A binder at this site on acid sugar phosphatase from Bacillales faces a chemically mixed surface. The site's helices and loops place hydrophobic side chains and exposed backbone among both acidic and basic residues, so covering the nonpolar patches also means accommodating the charges beside them. The binder is a 123-residue nanobody, and residues are numbered sequentially along each chain. All structures and changes in binding are predictions, not measurements.

Target sequence: MNMLAYKAICLDLDGTVYRGIEPIAEAVSFIAKAQAQGIDPFFITNNSSMTREQLQIKLASFGINADREKIMTSAVAAAKYCSEYYNGASVAIIGEKGLEEALTTEGVRVTKDNPDIVIMGIDRSVTYEKLTDACLHIRAGAHFIATNSDLVFPTERGLVPGNGSFVKLMESATGKTPIFVGKPEPHMLGFIQQDNGYKKEDMVMVGDNYNTDILAGIQFGIDTIHVASGVSSREEVLAKEVHPTYLYQTLADWNI

Starting nanobody: EVQLLESGGGEVQPGGSLRLSCAASGFTVSSTNVSWYRQAPGKQREWVSTIQKDGDTYYAESVKGRFTISRDNAKNTLYLQMSSLRAEDTAVYYCATVLEVERGDYPDEEVYWGQGTLVTVKP

Predicted structure:
Amino acid sequence: MNMLAYKAICLDLDGTVYRGIEPIAEAVSFIAKAQAQGIDPFFITNNSSMTREQLQIKLASFGINADREKIMTSAVAAAKYCSEYYNGASVAIIGEKGLEEALTTEGVRVTKDNPDIVIMGIDRSVTYEKLTDACLHIRAGAHFIATNSDLVFPTERGLVPGNGSFVKLMESATGKTPIFVGKPEPHMLGFIQQDNGYKKEDMVMVGDNYNTDILAGIQFGIDTIHVASGVSSREEVLAKEVHPTYLYQTLADWNI
Amino acid sequence: EVQLLESGGGEVQPGGSLRLSCAASGFTVSSTNVSWYRQAPGKQREWVSTIQKDGDTYYAESVKGRFTISRDNAKNTLYLQMSSLRAEDTAVYYCATVLEVERGDYPDEEVYWGQGTLVTVKP
Repeated sequence: MNMLAYKAICLDLDGTVYRGIEPIAEAVSFIAKAQAQGIDPFFITNNSSMTREQLQIKLASFGINADREKIMTSAVAAAKYCSEYYNGASVAIIGEKGLEEALTTEGVRVTKDNPDIVIMGIDRSVTYEKLTDACLHIRAGAHFIATNSDLVFPTERGLVPGNGSFVKLMESATGKTPIFVGKPEPHMLGFIQQDNGYKKEDMVMVGDNYNTDILAGIQFGIDTIHVASGVSSREEVLAKEVHPTYLYQTLADWNI
Repeated sequence: EVQLLESGGGEVQPGGSLRLSCAASGFTVSSTNVSWYRQAPGKQREWVSTIQKDGDTYYAESVKGRFTISRDNAKNTLYLQMSSLRAEDTAVYYCATVLEVERGDYPDEEVYWGQGTLVTVKP
């Protein structure tokens, strides 16, 4: 039986809490048990297209009451990164409503005219002109930030380009590599720690994807829990040189 | 076209009861998760209750034991039975759902809201 030794339980969303619009029942039950014991989990995702309000509503449709402040997206992390390291800088974006709202909420000035920073998140309506404008800004000296490095995502038609594939296009066109803020980079976990004053030993990262969730926790230097409900199978994870701190089939295996 | 239409709001004394209705069209209430929200003057919108497609119900702690969510599948309508009403229950009440939609070649998710119905509990 594992004791609740953690004060900050960080849960990945897709593949850990839900799959699309279907909840993962064991995760929903775990979250309810944790909240009943006074542990309110954080929710962390590389998704930059949805707003925190949209994610709150989605989680509530599964019976999960999540405060906005408990939701960390790669879009929110990109906006926080700009405030932390480039205070007062102006930003041009490629991205959707999740990125737009995160920047507005953080008070970051968005402009198409001579920006200090280009932020790249997924934009399913991206055009040659949007890519051209971003390229020219980066070549003119704008800093290059990307929400996430995911190369593909699955659809009914197969694997299609993710944000990371468009970032590789931009890297080729500019010769510049962005700072990535999403998993496996530790920045989202870092902002959770910083905003709430946690010690690393009080934090744990829970996820289904070794290459994003588990590596983010390992890079940040916190405990990690793999659940076999999504992308990485248990067998794939056990074949890695660095293992998670714990491996469970589902969150039902974690007694709290 | 997805539409949600709330009704049944009004003015009530403390301790009173109201039943809110949310008539849905463009989707089937029994095949999705549907929720009630409320927004008090000057406050952020807050979750009240959810009924899932499998019939499981969930409630915010502030309304547990006083409010009951239900649905009538034949009428494609969601309900919120409110009892033991308090002044702090004064708000505009909304129903909402999250549906999977096609956006070009990719699945996406959209949040749909009703326009709301006002509940006023007198001080």

Each variant is made from and compared with the parent sequence, meaning the best design up to that point.

The first mutation, K53H, replaces a CDR2 lysine that forms a salt bridge with target Glu22. The variant is predicted to bind the target less avidly than the parent sequence and is set aside. His53 only grazes Glu22, and in CDR3 the binder loses its salt bridge to target Arg157 and its contact with Val160, though it gains a backbone hydrogen bond to Arg157. Histidine, shorter and mostly neutral, is probably a poor partner for the carboxylate.

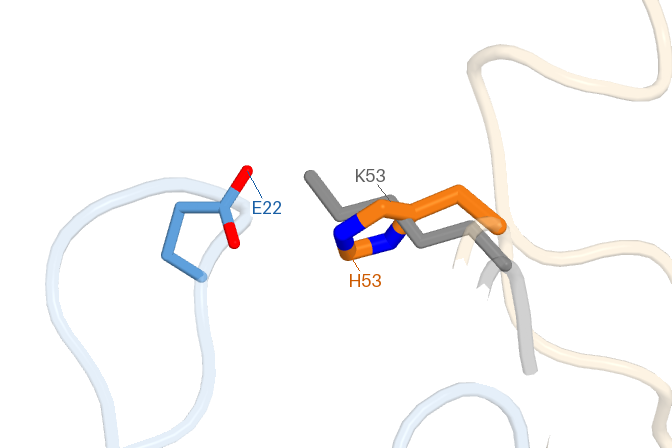
K53H beside target Glu22, with the old side chain in gray, the new one in orange and the target residue in blue. Dashes in these pictures mark polar contacts in a single prediction; the text follows the consensus of the predictions, so the two can differ.

P107E changes a CDR3 proline that rests against target Thr155. As modelled, it likely makes the binder neither tighter nor looser, and the parent sequence stands. Glu107 lies against target Glu156, and backbone hydrogen bonds form to target Arg124 and Arg157, while binder Tyr106 leaves target Val160. The new bonds may offset the cost of bringing two acids together.

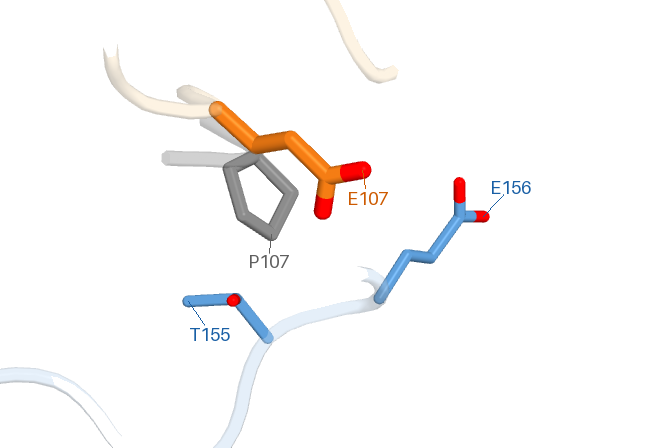
P107E with target Thr155 and Glu156.

E109L removes a CDR3 glutamate that contacts target Ile21 and forms a salt bridge with Lys58. Per the model, it probably impairs recognition of the target, and it is not retained. Leu109 still touches Lys58 and reaches target Met50, but this nonpolar contact apparently cannot replace the charge pair and the contact with Ile21.

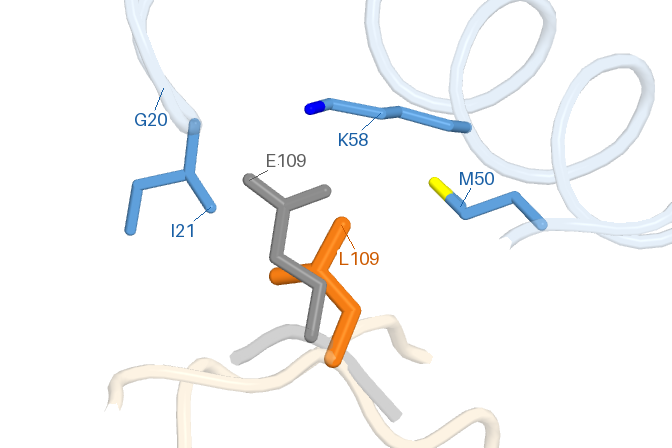
E109L among target Gly20, Ile21, Met50 and Lys58.

K53Q puts a neutral amide in place of the lysine paired with target Glu22. With K53Q in place, the modelled binder appears to underperform the parent sequence by a wide margin, so lysine stays. The variant cannot be placed reliably on the target, leaving its contacts unknown. Together with K53H, it suggests that position 53 needs a positive charge and that polarity alone is insufficient.

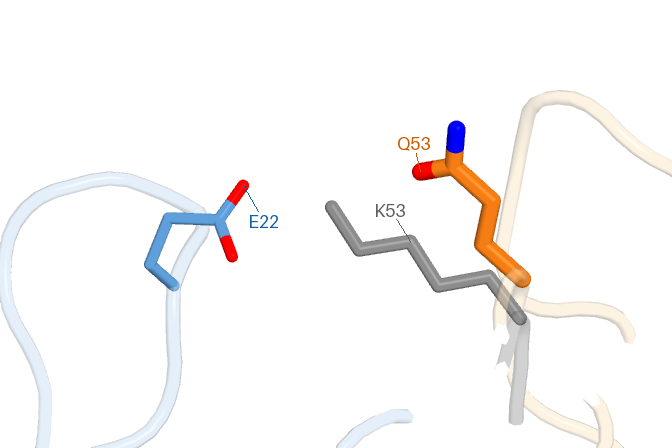
K53Q with target Glu22.

Y58F and E110N are made together. In the parent sequence, Tyr58 of CDR2 lies against target Gly63, and Glu110 of CDR3 forms a salt bridge with target Lys97. Given both mutations, the variant is expected to fall far short of the parent sequence in binding the target, and neither is kept. No dependable binding geometry emerges. A hydroxyl and a charge disappear at once, and this variant alone cannot separate their effects.

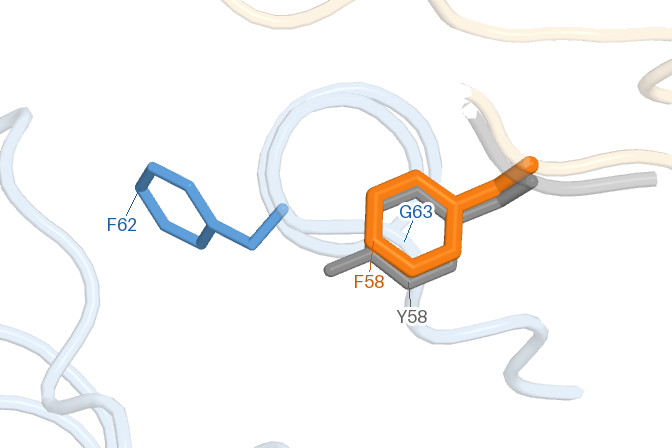
Y58F with target Phe62 and Gly63.

D108L substitutes leucine for the CDR3 aspartate that forms a salt bridge with target Arg124. The variant is predicted to bind much less avidly than the parent sequence and is discarded. Its position on the target is too uncertain to read contacts from. A plausible cause is that a hydrocarbon side chain offers nothing to balance the arginine's charge.

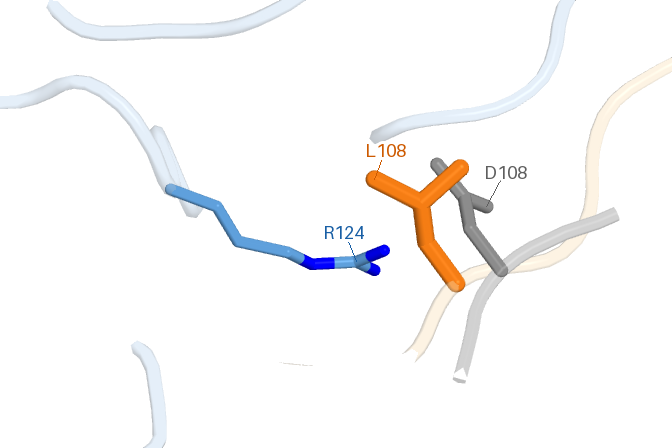
D108L with target Arg124.

S35K lengthens a CDR1 residue that only brushes target Ala60 and Ser61. It is computed to make the nanobody a far looser binder than the parent sequence, and serine is retained. The prediction yields no trustworthy complex. A long, charged lysine probably lacks room this close to the target helix.

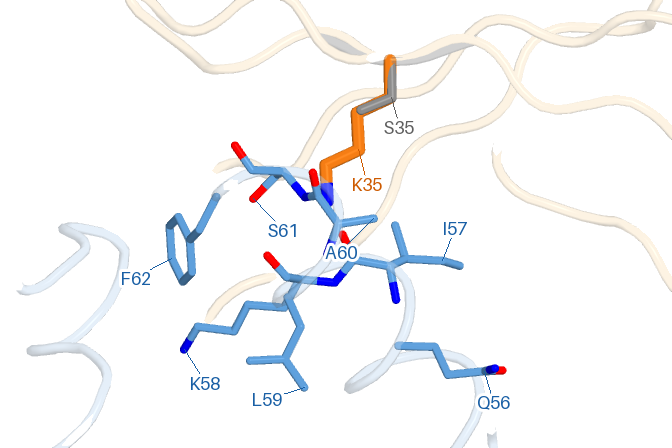
S35K laid onto the earlier design's pose, with target residues Gln56 through Phe62.

Y106M exchanges the CDR3 tyrosine that leans on target Val160 for a flexible thioether. Per the model, it probably leaves recognition of the target intact, and the parent sequence is unchanged. Met106 contacts target Arg124 and Phe153 as well as Val160, while binder Asp105 loses its packing and salt bridge with target Arg157. The aromatic ring seems dispensable, and the broader contact brings no evident net gain.

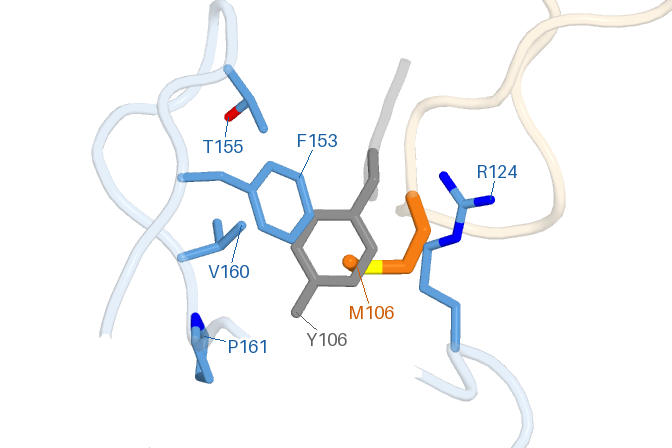
Y106M with target Arg124, Phe153, Thr155, Val160 and Pro161.

D105N neutralizes the CDR3 aspartate that lies against target Arg157 in a salt bridge. With D105N in place, the modelled binder appears to outbind the parent sequence, and the mutation is carried forward. Asn105 makes a backbone hydrogen bond to Arg157 instead, and binder Tyr106 loses contact with target Val160. These contacts do not readily explain the gain. One possibility is that the salt bridge did little to repay the cost of desolvating a charge in an already acidic loop.

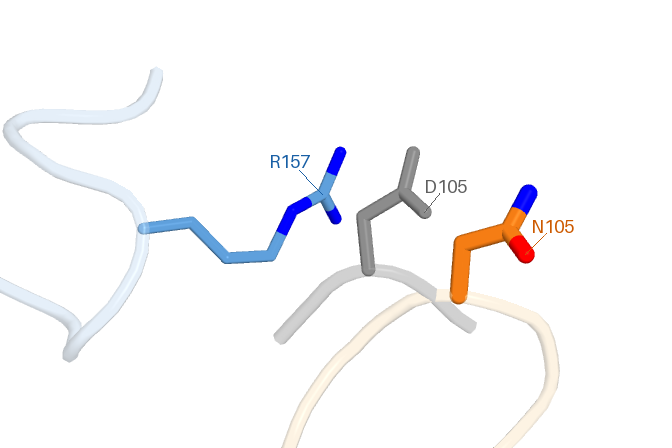
D105N with target Arg157.

E100V alters a CDR3 glutamate that sits against target Ile21. Given E100V, the variant is expected to surpass the parent sequence in binding the target, and it becomes the new parent. Val100 touches the same isoleucine. The likely benefit is a better chemical match, since valine can cover a hydrophobic side chain without drawing a carboxylate out of water.

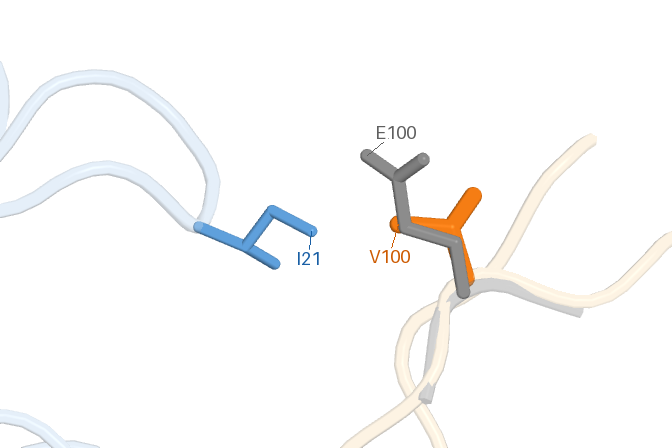
E100V with target Ile21.

V111I adds one carbon to a CDR3 valine that contacts Gln54 and Ile57 on a target helix. The variant is predicted to bind more avidly than the parent sequence and replaces it. Ile111 keeps both partners. Elsewhere, binder Trp47 gains contact with target Gly63 and binder Tyr58 with target Val28, while binder Val98 eases away from Ile57. The larger side chain may fill the space better and subtly reseat the nanobody.

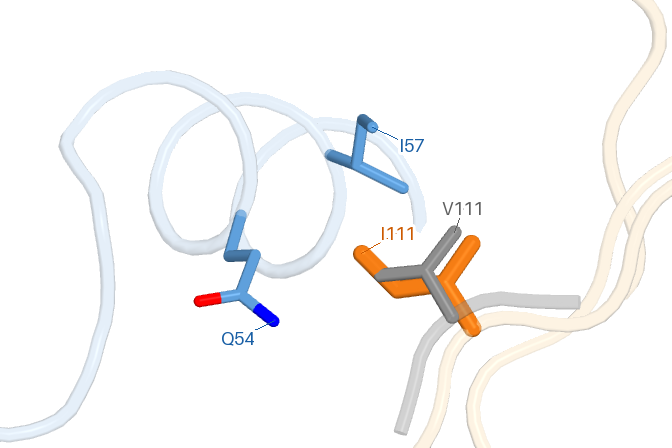
V111I with target Gln54 and Ile57.

Q52L and P107E are introduced as a pair. Gln52 of CDR2 hydrogen-bonds to the backbone of target Phe62, while Pro107 now touches target Thr155 and Glu156 and makes a backbone hydrogen bond to Arg124. As modelled, the pair likely makes the nanobody a tighter binder than the parent sequence, and both mutations are kept. Leu52 lies against Phe62, and Glu107 against the like-charged Glu156. Both hydrogen bonds are lost, as is a salt bridge from binder Arg45 to target Glu53. Hydrophobic contact by Leu52 is a plausible contributor, since P107E alone made little difference earlier, but neither mutation is isolated in this background.

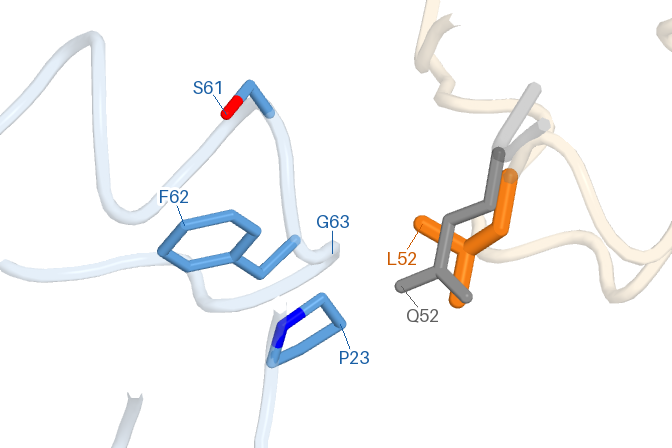
Q52L with target Pro23, Ser61, Phe62 and Gly63.

Y58F, now made alone, removes the hydroxyl from a ring that contacts target Val28 and Gly63. Per the model, it probably leaves recognition of the target intact, and the parent sequence keeps tyrosine. Phe58 preserves both contacts, suggesting that the ring does the work. This points toward E110N as the cause of the earlier double variant's loss, although the parent has changed since.

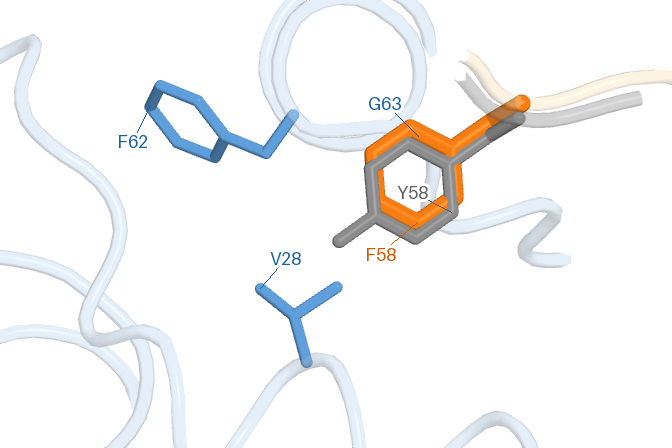
Y58F with target Val28, Phe62 and Gly63.

N33Q is combined with D108L. Asn33 of CDR1 touches target Ser61 and hydrogen-bonds to its backbone, and Asp108 pairs with target Arg124. With both mutations in place, the modelled binder appears to underperform the parent sequence, so neither is adopted. Gln33 bonds instead to the backbone of target Ile21 and touches Pro23 and Phe62, while Leu108 hardly reaches Arg124. Binder Trp47 and Thr50 rearrange their contacts, and Ile111 and Trp113 lose target Gln54 and Ile57, respectively. The missing charge at 108 could account for the decline, leaving the effect of N33Q unresolved.

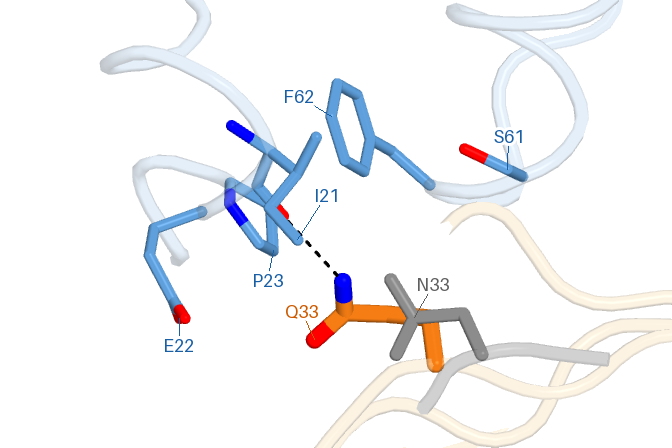
N33Q with target Ile21, Glu22, Pro23, Ser61 and Phe62.

E102N removes a CDR3 carboxylate that lies near another on target Glu156. Given E102N, the variant is expected to equal the parent sequence in binding the target, and it is not carried forward. Asn102 makes no consistent contact with the target. The original repulsion may be weak because water screens the two charges.

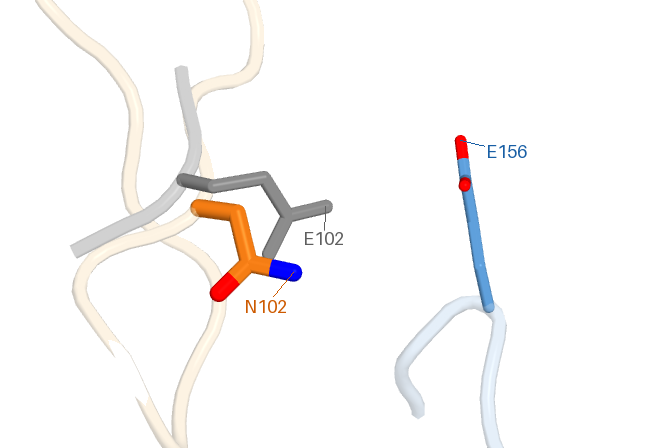
E102N with target Glu156.

V98E places an acid at a CDR3 position where valine lightly touches target Ile57, Lys58 and Ser61. The variant is predicted to bind far less avidly than the parent sequence and is rejected. Glu98 contacts Lys58 without forming a salt bridge. Binder Asn33, Glu109 and Ile111 each lose packing against the helix, although Trp47 gains a hydrogen bond to the backbone of target Ala60. A larger, partly buried charge probably unsettles its neighbours.

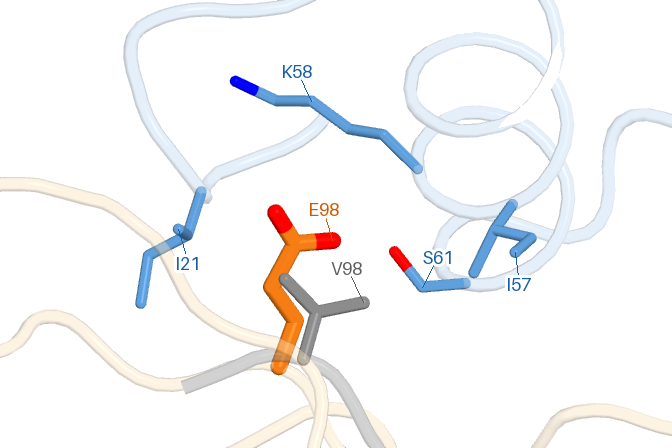
V98E with target Ile21, Ile57, Lys58 and Ser61.

D108E extends the acid paired with target Arg124 by one methylene. It is computed to make the binder neither tighter nor looser than the parent sequence, which keeps aspartate. Glu108 makes only glancing contact with Arg124. Set beside the leucine variants, this suggests that a negative or at least polar group here matters more than a precisely formed salt bridge.

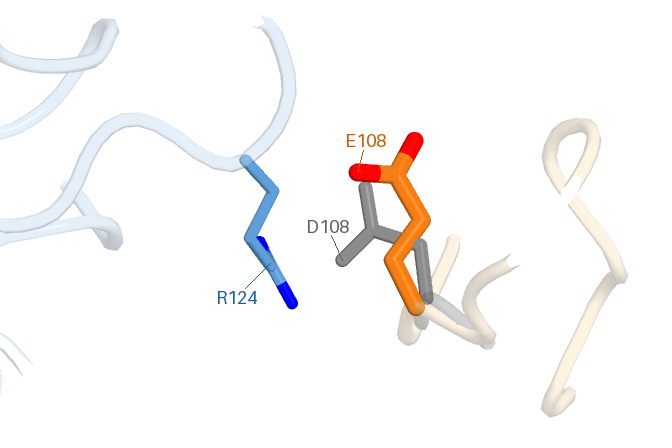
D108E with target Arg124.

The best design overall carries Q52L, E100V, D105N, P107E and V111I. It is predicted to bind far better than the starting nanobody, and its interface is modelled with confidence.

Final sequence: EVQLLESGGGEVQPGGSLRLSCAASGFTVSSTNVSWYRQAPGKQREWVSTILKDGDTYYAESVKGRFTISRDNAKNTLYLQMSSLRAEDTAVYYCATVLVVERGNYEDEEIYWGQGTLVTVKP

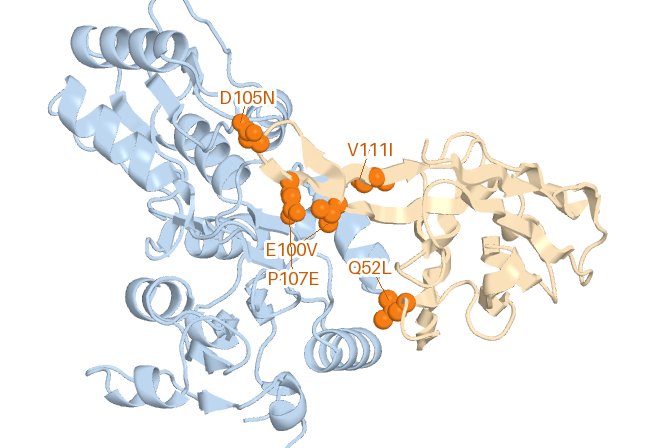
The whole final complex, with the target in pale blue, the binder in pale orange and the side chains that differ from the start as orange spheres.

The predictions favor a binder that meets this target's hydrophobic residues with aliphatic side chains: Val100 on target Ile21, Ile111 on target Ile57 and Gln54, and, less certainly, Leu52 on target Phe62. Either tyrosine or phenylalanine at 58 covers target Val28 and Gly63. Binder Asn33 and Thr50 hydrogen-bond to the helix backbone, and framework Trp47 and Trp113 add packing, though none of these is tested alone.

The favored charges are lysine at 53 facing target Glu22, glutamate at 109 facing target Lys58, and either acid at 108 near target Arg124. Binder Glu110 may also be worth preserving. Not every apparent charge interaction counts, since neutral asparagine is preferred at 105 and acids at 102 and 107 are tolerated beside target Glu156. The predictions argue against removing the charges at 53, 108 and 109, and against putting long, charged side chains at 35 and 98, where small neutral residues sit close to the target helix.